Side-chain swaps in a nanobody against a Peptoniphilus UPF0122 protein

The site on the Peptoniphilus UPF0122 protein HMPREF2801_01075 posed a problem of mixed chemistry. Its helices presented aromatic and aliphatic side chains beside lysines, acidic residues and polar loops. A binder on such a surface has to cover nonpolar groups while compensating the polar ones for the water it displaces.

Target sequence: MNEKFFRMNSLLDFYGNLLTEKQKKAAYMYYVYDCTINEISSELNISKQAVFDNLKRAENNLEDFEKKLELIKNAKKEEESREIKRKKIETILEGMEKESLNQDNLKIKELRKILFD

Starting nanobody: EVQLVESGGGLVQPGGSLRLSCAASRFLIDFYNLYWVRQAPGKGLEWVSEINVRSGTIKYPDSVKGRFTISRDNAKNTLYLQMNSLRPEDTAVYYCAASDGSSSSSSETLEFDYRGQGTLVTVSS

Folding the sequences together gives this model.
Amino acid sequence: MNEKFFRMNSLLDFYGNLLTEKQKKAAYMYYVYDCTINEISSELNISKQAVFDNLKRAENNLEDFEKKLELIKNAKKEEESREIKRKKIETILEGMEKESLNQDNLKIKELRKILFD
Amino acid sequence: EVQLVESGGGLVQPGGSLRLSCAASRFLIDFYNLYWVRQAPGKGLEWVSEINVRSGTIKYPDSVKGRFTISRDNAKNTLYLQMNSLRPEDTAVYYCAASDGSSSSSSETLEFDYRGQGTLVTVSS
Repeated sequence: MNEKFFRMNSLLDFYGNLLTEKQKKAAYMYYVYDCTINEISSELNISKQAVFDNLKRAENNLEDFEKKLELIKNAKKEEESREIKRKKIETILEGMEKESLNQDNLKIKELRKILFD
Repeated sequence: EVQLVESGGGLVQPGGSLRLSCAASRFLIDFYNLYWVRQAPGKGLEWVSEINVRSGTIKYPDSVKGRFTISRDNAKNTLYLQMNSLRPEDTAVYYCAASDGSSSSSSETLEFDYRGQGTLVTVSS
């Protein structure tokens, strides 16, 4: 199950810069670069216990940031809303194209260009 | 120092059930591959179950599949093994174990970064 790793990657994208340097390095090495605890301990020259402490603090801080700021939740909601709106517009435009004269279809084509690039 | 401490072993009749616990200290099970292994009297170690830390995939050998269930509670830092429909051949010392990576498939090599002292399970009439 990769759900936790996917979530931690998303949280790091939004909030990684709010972590302390050690927390950020440990979390990126573990969740993004798939380093083992041993590899992180060696690279950062800290004990395995310090690696655990940094990772757990990073996880807790990242989740607390999302609980307070909701940037992931809002980004998802905005994407879904935009897609729903896009589908509604497409449906309306398709209906207009079926019922319109040729000159009106040119206007509808131009409108699609403005709305969707 | 790192410790894994198993508990819940004992004497049980064939067909019975036991739940083993493994309490970890001085490391977090959240970040390790987790295993149960066993050693029957006069035999070598046998892999019994595995949780992969990154995928969450759970595996069992055919000898226990459908009867044993591995689980964990990260908040309590504890690993569990629910053993149902126990048979005399399940008699063994059961160990919990942890591995930091997939360097050689610990379930095949039976080499772990940490292993507990074991708890005896005896299945007998």

All structures were computed, and each change in binding reflects how a structure prediction model rated the interface, with nothing measured. Residues are numbered sequentially along each chain, without an antibody numbering scheme. Each mutant was made from and compared with the template, meaning the best design up to that point.

F31N was strongly disfavored by the calculation. In CDR1, the binder's Phe31 had rested against the target's Tyr30, Ile37, Phe52, Leu55 and Glu59, and with asparagine there the model could not place the nanobody reliably. A small polar amide was probably a poor substitute for a ring covering this largely hydrophobic patch.

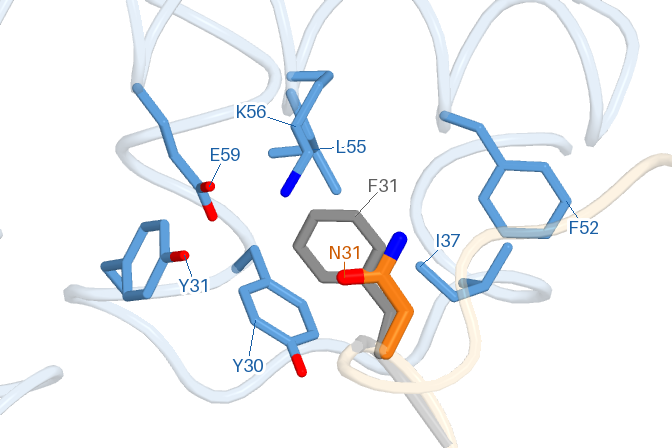
F31N overlaid on the template's pose, with the old side chain in gray, the new one in orange, and target residues including Tyr30, Ile37, Phe52 and Leu55 in blue. In every panel, a dashed line is a polar contact in that particular model; only those that persist from model to model count as bonds in the text.

D30N/D100L ranked far worse. The binder's Asp30 in CDR1 had formed a salt bridge with target Lys56. Its Asp100 in CDR3 had lain against target Thr36 and Ile37, hydrogen bonding to the backbone of Ile37 and Asn38 and to the Asn38 side chain. The mutant had no dependable binding geometry. Leucine's side chain cannot make those hydrogen bonds, although the two swaps were not separated.

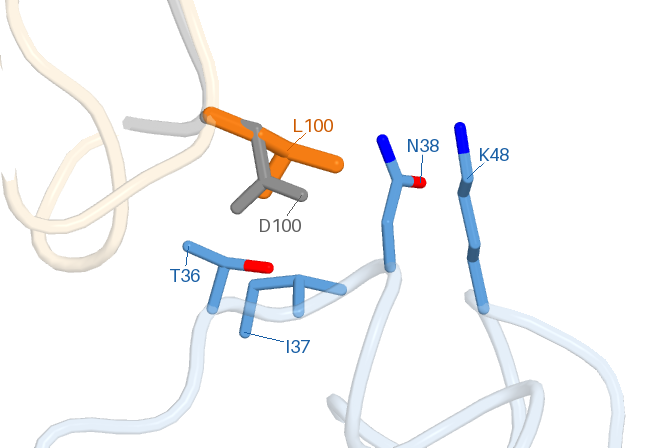
D100L overlaid on the template's pose, beside target Thr36, Ile37, Asn38 and Lys48.

With D100S/Y114K, predicted binding was greatly reduced. The binder's Tyr114, also in CDR3, had only grazed target Lys48, and no convincing complex emerged after the swaps. Serine may have been too short to reproduce the hydrogen bonds of Asp100, and the new lysine may have been repelled by Lys48.

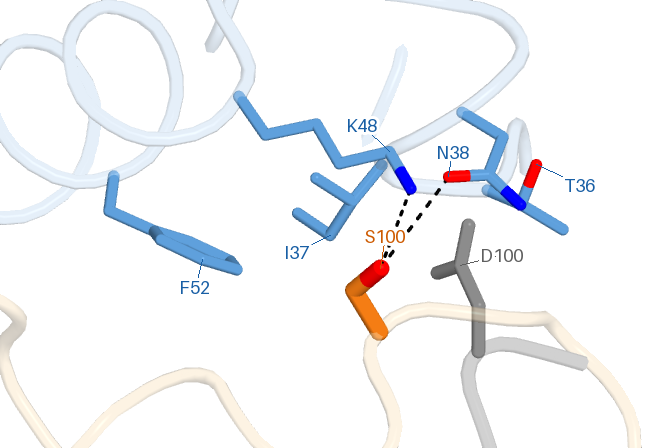
D100S with target Thr36, Ile37, Asn38, Lys48 and Phe52.

F31E/R54F/G56W/D100H underperformed badly in silico, and its placement was uncertain. In CDR2, the binder's Arg54 had contacted target Phe5 and Tyr30, formed a salt bridge with Asp34, and hydrogen bonded to the backbone of Tyr30 and Cys35. Binder Gly56 had no consistent partner. The swaps removed the arginine's polar head, put a charge where Phe31 had been and replaced Asp100, so none could be blamed alone.

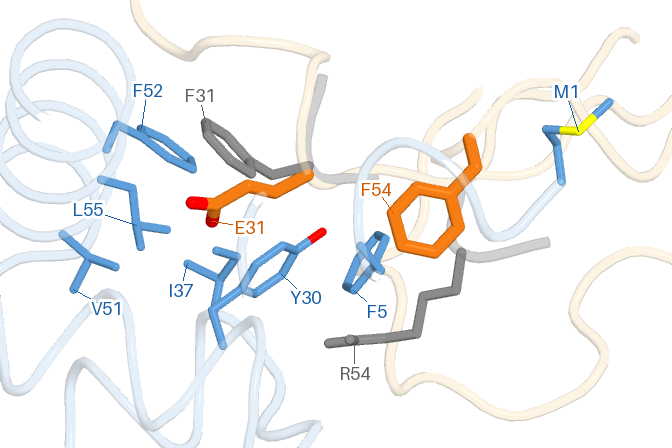
R54F and F31E overlaid on the template's pose, with target residues including Phe5, Tyr30, Ile37 and Phe52.

D30E was predicted to be helpful and became the template. The binder's Glu30 kept the salt bridge to target Lys56, lay against that side chain, and formed another salt bridge with target Lys4. The extra methylene plausibly gave the carboxylate the reach to serve both lysines. It remained near the like charge of target Glu59, while binder Phe31 lost its contact with that glutamate.

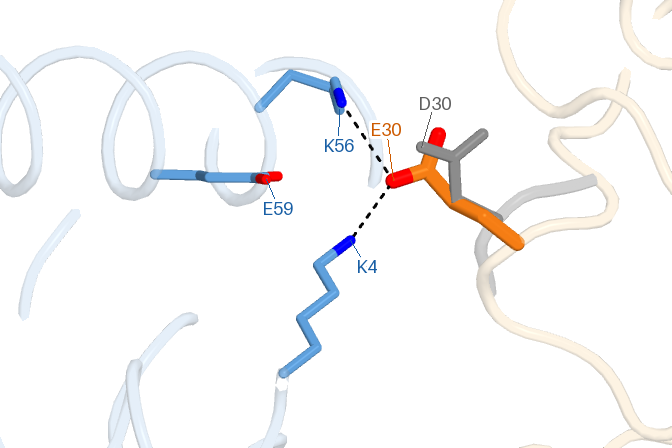
D30E with target Lys4, Lys56 and Glu59.

G56Q ranked worse and was dropped. The binder's Gly56 had just brushed target Asn2, whereas glutamine made fuller contact with it, so the contacts did not explain the loss. One possibility is that CDR2 benefited from the backbone freedom of glycine.

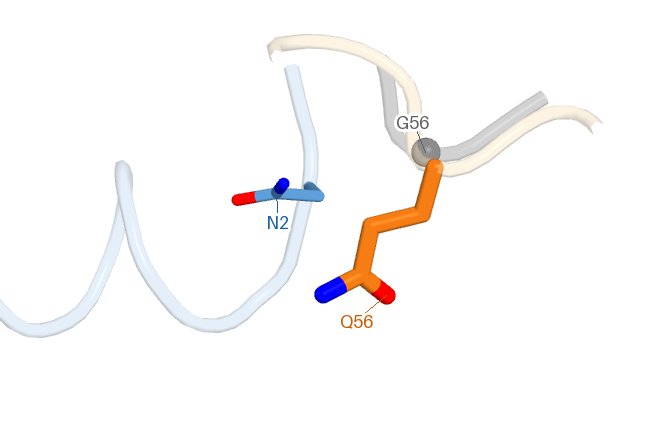
G56Q beside target Asn2.

Y32S/Y114L was predicted to be very harmful. The binder's Tyr32 in CDR1 had leaned on target Ile37 and Phe52, and in this template its Tyr114 hydrogen bonded to target Lys48. Neither replacement held a stable contact. Binder Leu28 and Phe31 also came away from target Lys56, and Phe31 lost a backbone hydrogen bond to target Tyr30, suggesting that the pair of swaps loosened CDR1 more widely.

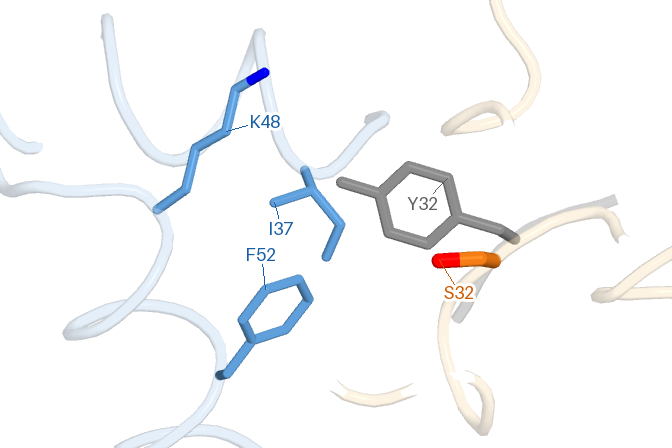
Y32S with target Ile37, Lys48 and Phe52.

F31Y left predicted binding essentially unchanged, so the template kept phenylalanine. Both rings sat against target Tyr30, Ile37, Phe52, Leu55 and Lys56. Tyrosine also reached target Glu59 and hydrogen bonded to it, but the backbone hydrogen bond to Tyr30 disappeared. The ring seemed to be what mattered, with the hydroxyl bringing no net gain here.

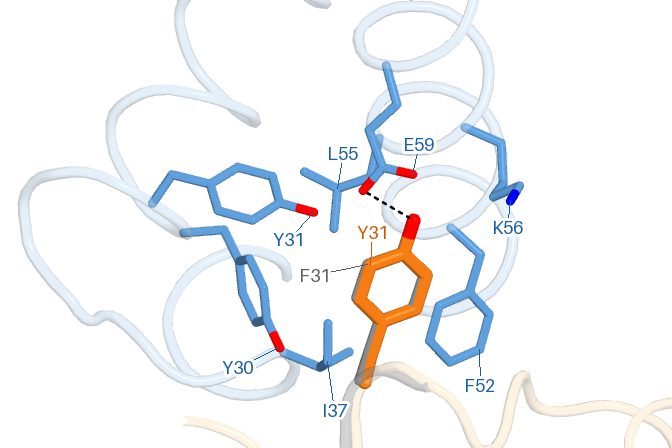
F31Y among target residues including Tyr30, Ile37, Phe52, Leu55 and Glu59.

S55Q/S102Y outperformed the template in silico, and both swaps were carried forward. The binder's Gln55 in CDR2 skimmed target Met1 and Asn2 just as serine had. In CDR3, its Tyr102 gave up the faint contact that serine had made with target Thr36 and found no regular partner. These contacts offered no explanation for the gain.

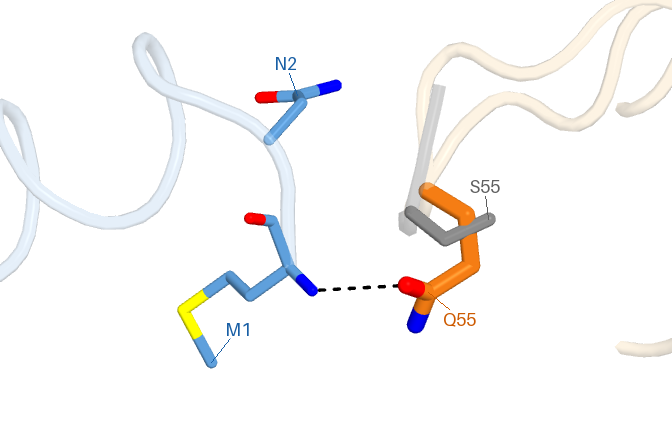
S55Q beside target Met1 and Asn2.

D100Q was disfavored by the calculation. Glutamine preserved the contacts with target Thr36 and Ile37 and the hydrogen bonds to the backbone of Ile37 and Asn38. It even made a bond to the Asn38 side chain that aspartate lacked in this template. The difference may have been charge: those target residues lie where a loop enters a helix, and exposed backbone NH groups at a helix start often suit a carboxylate better than a neutral amide.

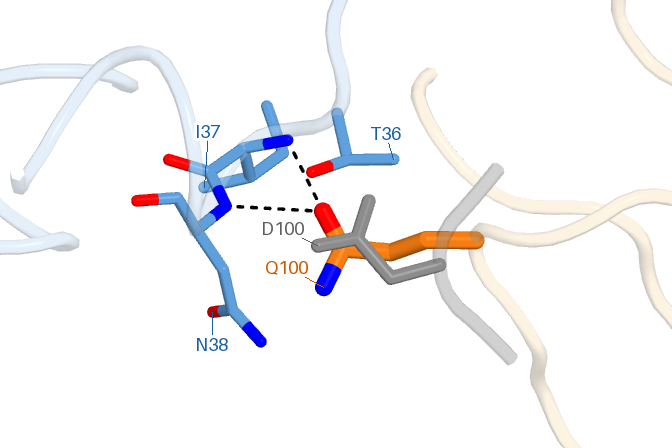
D100Q with target Thr36, Ile37 and Asn38.

F31V/R54I sharply reduced predicted binding, and the model could not settle on a complex. Valine is hydrophobic but probably too small to span the patch that binder Phe31 had covered. Isoleucine could supply neither the salt bridge from binder Arg54 to target Asp34 nor its side-chain hydrogen bonds. Either loss might have been enough.

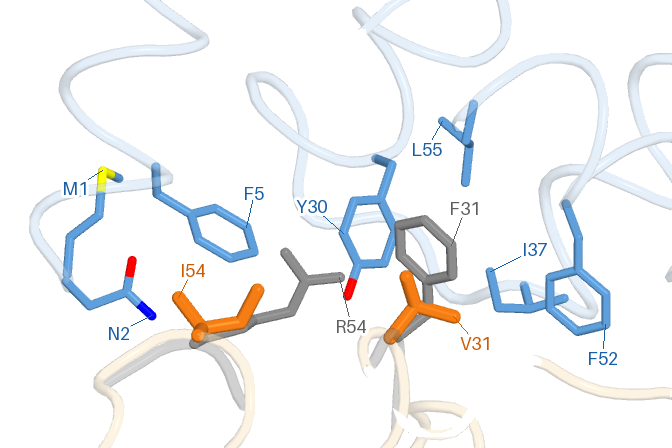
R54I and F31V overlaid on the template's pose, with target residues including Phe5, Tyr30, Ile37 and Phe52.

L28N/Q55R was predicted to be severely harmful. In CDR1, the binder's Leu28 had contacted target Phe52 and Lys56, but asparagine kept only Phe52. Binder Glu30 and Phe31 also stopped resting against Lys56. At binder position 55, arginine replaced light contacts with target Met1 and Asn2 by a main-chain hydrogen bond to Asn2. A polar amide beside Phe52, or a positive charge near the target's amino terminus, may have been unfavorable, but neither was tested alone.

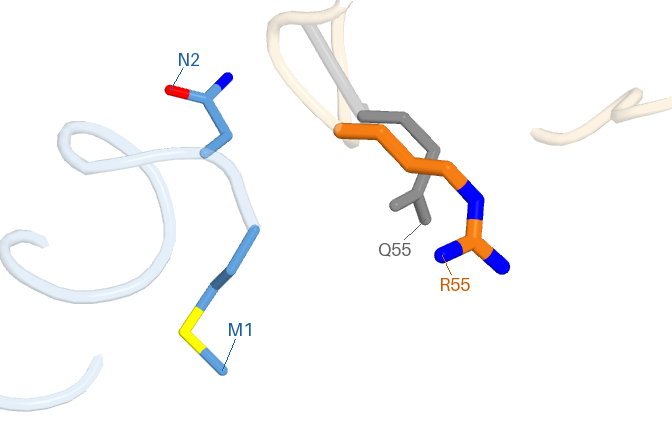
Q55R beside target Met1 and Asn2.

R54N ranked far worse on its own. In the template, the binder's Arg54 had made a main-chain hydrogen bond with target Asn2, while its side chain ran past Phe5 and Tyr30 to engage Asp34 and the backbone of Tyr30 and Cys35. With asparagine, no trustworthy arrangement remained. Polarity alone was apparently insufficient without arginine's length and positive charge.

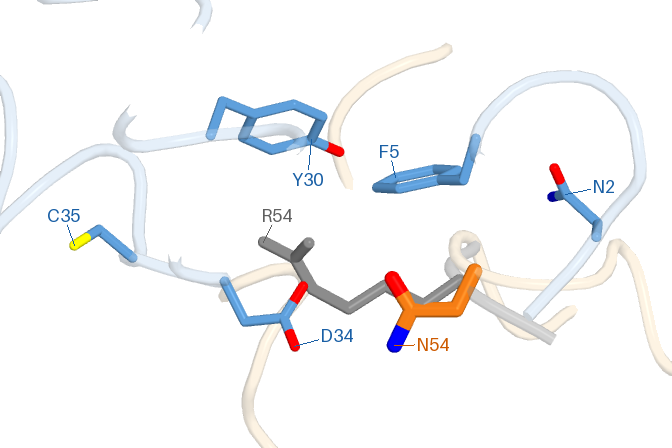
R54N overlaid on the template's pose, with target Asn2, Phe5, Tyr30, Asp34 and Cys35.

L28P/F31Y/Y102G/L110F improved predicted binding and became the template with all four swaps. The binder's Pro28 stayed against target Phe52, though neither it nor Glu30 now lay against target Lys56. Binder Tyr31 also left Lys56 but covered the hydrophobic patch, this time hydrogen bonding to target Glu59 while keeping the backbone bond to target Tyr30. In CDR3, Gly102 lightly touched target Thr36, and Phe110, like the leucine before it, had no lasting contact. Proline may have stiffened CDR1 in a shape that suited tyrosine, but the gain could not be assigned to any one swap.

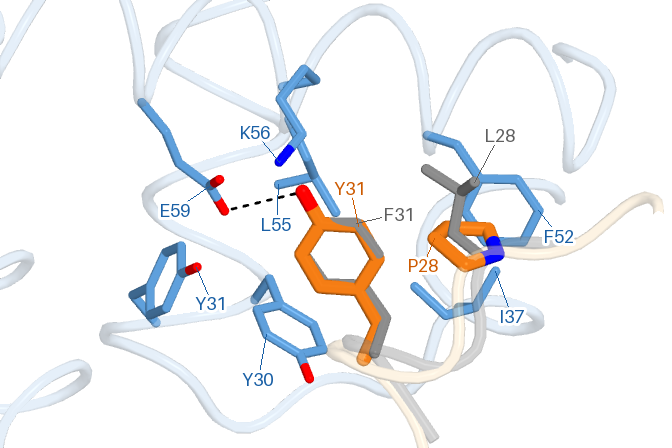
F31Y and L28P among target residues including Tyr30, Phe52, Lys56 and Glu59.

V53E/Q55N underperformed in silico. In CDR2, the binder's Glu53 retained the backbone hydrogen bond that valine had made to target Asn2, and its Asn55 grazed target Met1 and Asn2 as glutamine had. With the contacts unchanged, the cause was unclear.

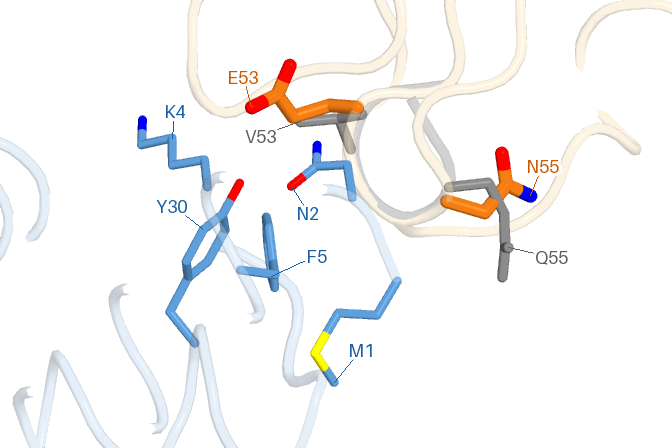
V53E and Q55N with target Met1, Asn2, Lys4, Phe5 and Tyr30.

The calculation heavily disfavored D100F. Binder Asp100 had still been hydrogen bonding to the backbone of target Ile37 and Asn38, and with phenylalanine the nanobody had no well-defined position. A bulky nonpolar ring presumably crowded that helix start while leaving its NH groups unsatisfied.

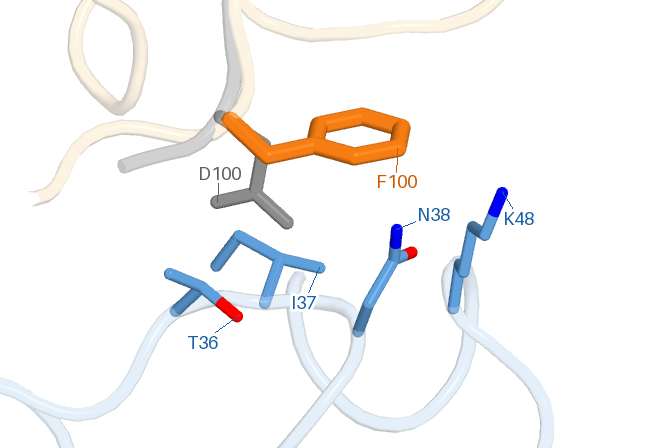
D100F with target Thr36, Ile37, Asn38 and Lys48.

Y32L reduced predicted binding. Where the binder's Tyr32 had pressed against target Ile37 and Phe52, leucine only brushed target Tyr30 and Ile37, and neighboring binder Tyr31 lost its own contact with Ile37. Hydrophobicity alone did not seem to replace the reach and flat face of the ring.

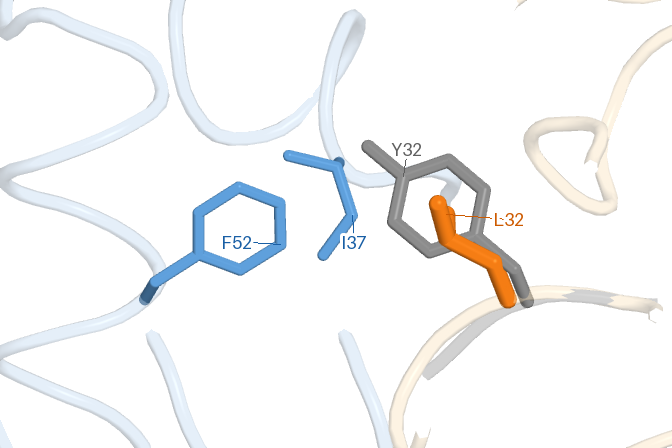
Y32L beside target Ile37 and Phe52.

The best design overall was the template produced by L28P/F31Y/Y102G/L110F. It differed from the starting nanobody by L28P/D30E/F31Y/S55Q/S102G/L110F and ranked far better than it, although the model was only moderately confident of the interface.

Final nanobody: EVQLVESGGGLVQPGGSLRLSCAASRFPIEYYNLYWVRQAPGKGLEWVSEINVRQGTIKYPDSVKGRFTISRDNAKNTLYLQMNSLRPEDTAVYYCAASDGGSSSSSETFEFDYRGQGTLVTVSS

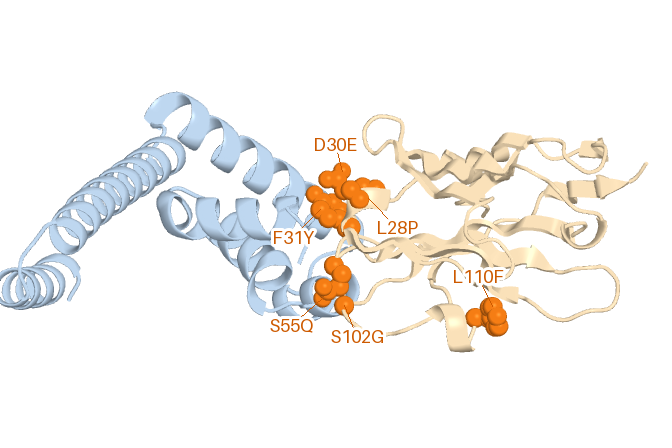
The whole final complex, with the target in pale blue, the binder in pale orange, and side chains that differ from the start as orange spheres.

Taken together, the predictions favored an interface carried by binder positions 31, 32, 54 and 100. They preferred phenylalanine or tyrosine at 31 and tyrosine at 32 over the patch around target Ile37 and Phe52, with binder Phe27 and a nonpolar residue at 28 also covering Phe52. They favored arginine at 54 to reach target Asp34, and aspartate at 100 to meet the backbone of target Ile37 and Asn38. At the edge, glutamate at binder position 30 reached target Lys4 and outranked aspartate, and glycine at 56 outranked glutamine. The swaps to avoid, by these calculations, were those that removed the ring at 31 or 32 or the charge at 54 or 100, even when the replacement was similarly hydrophobic or could still hydrogen bond.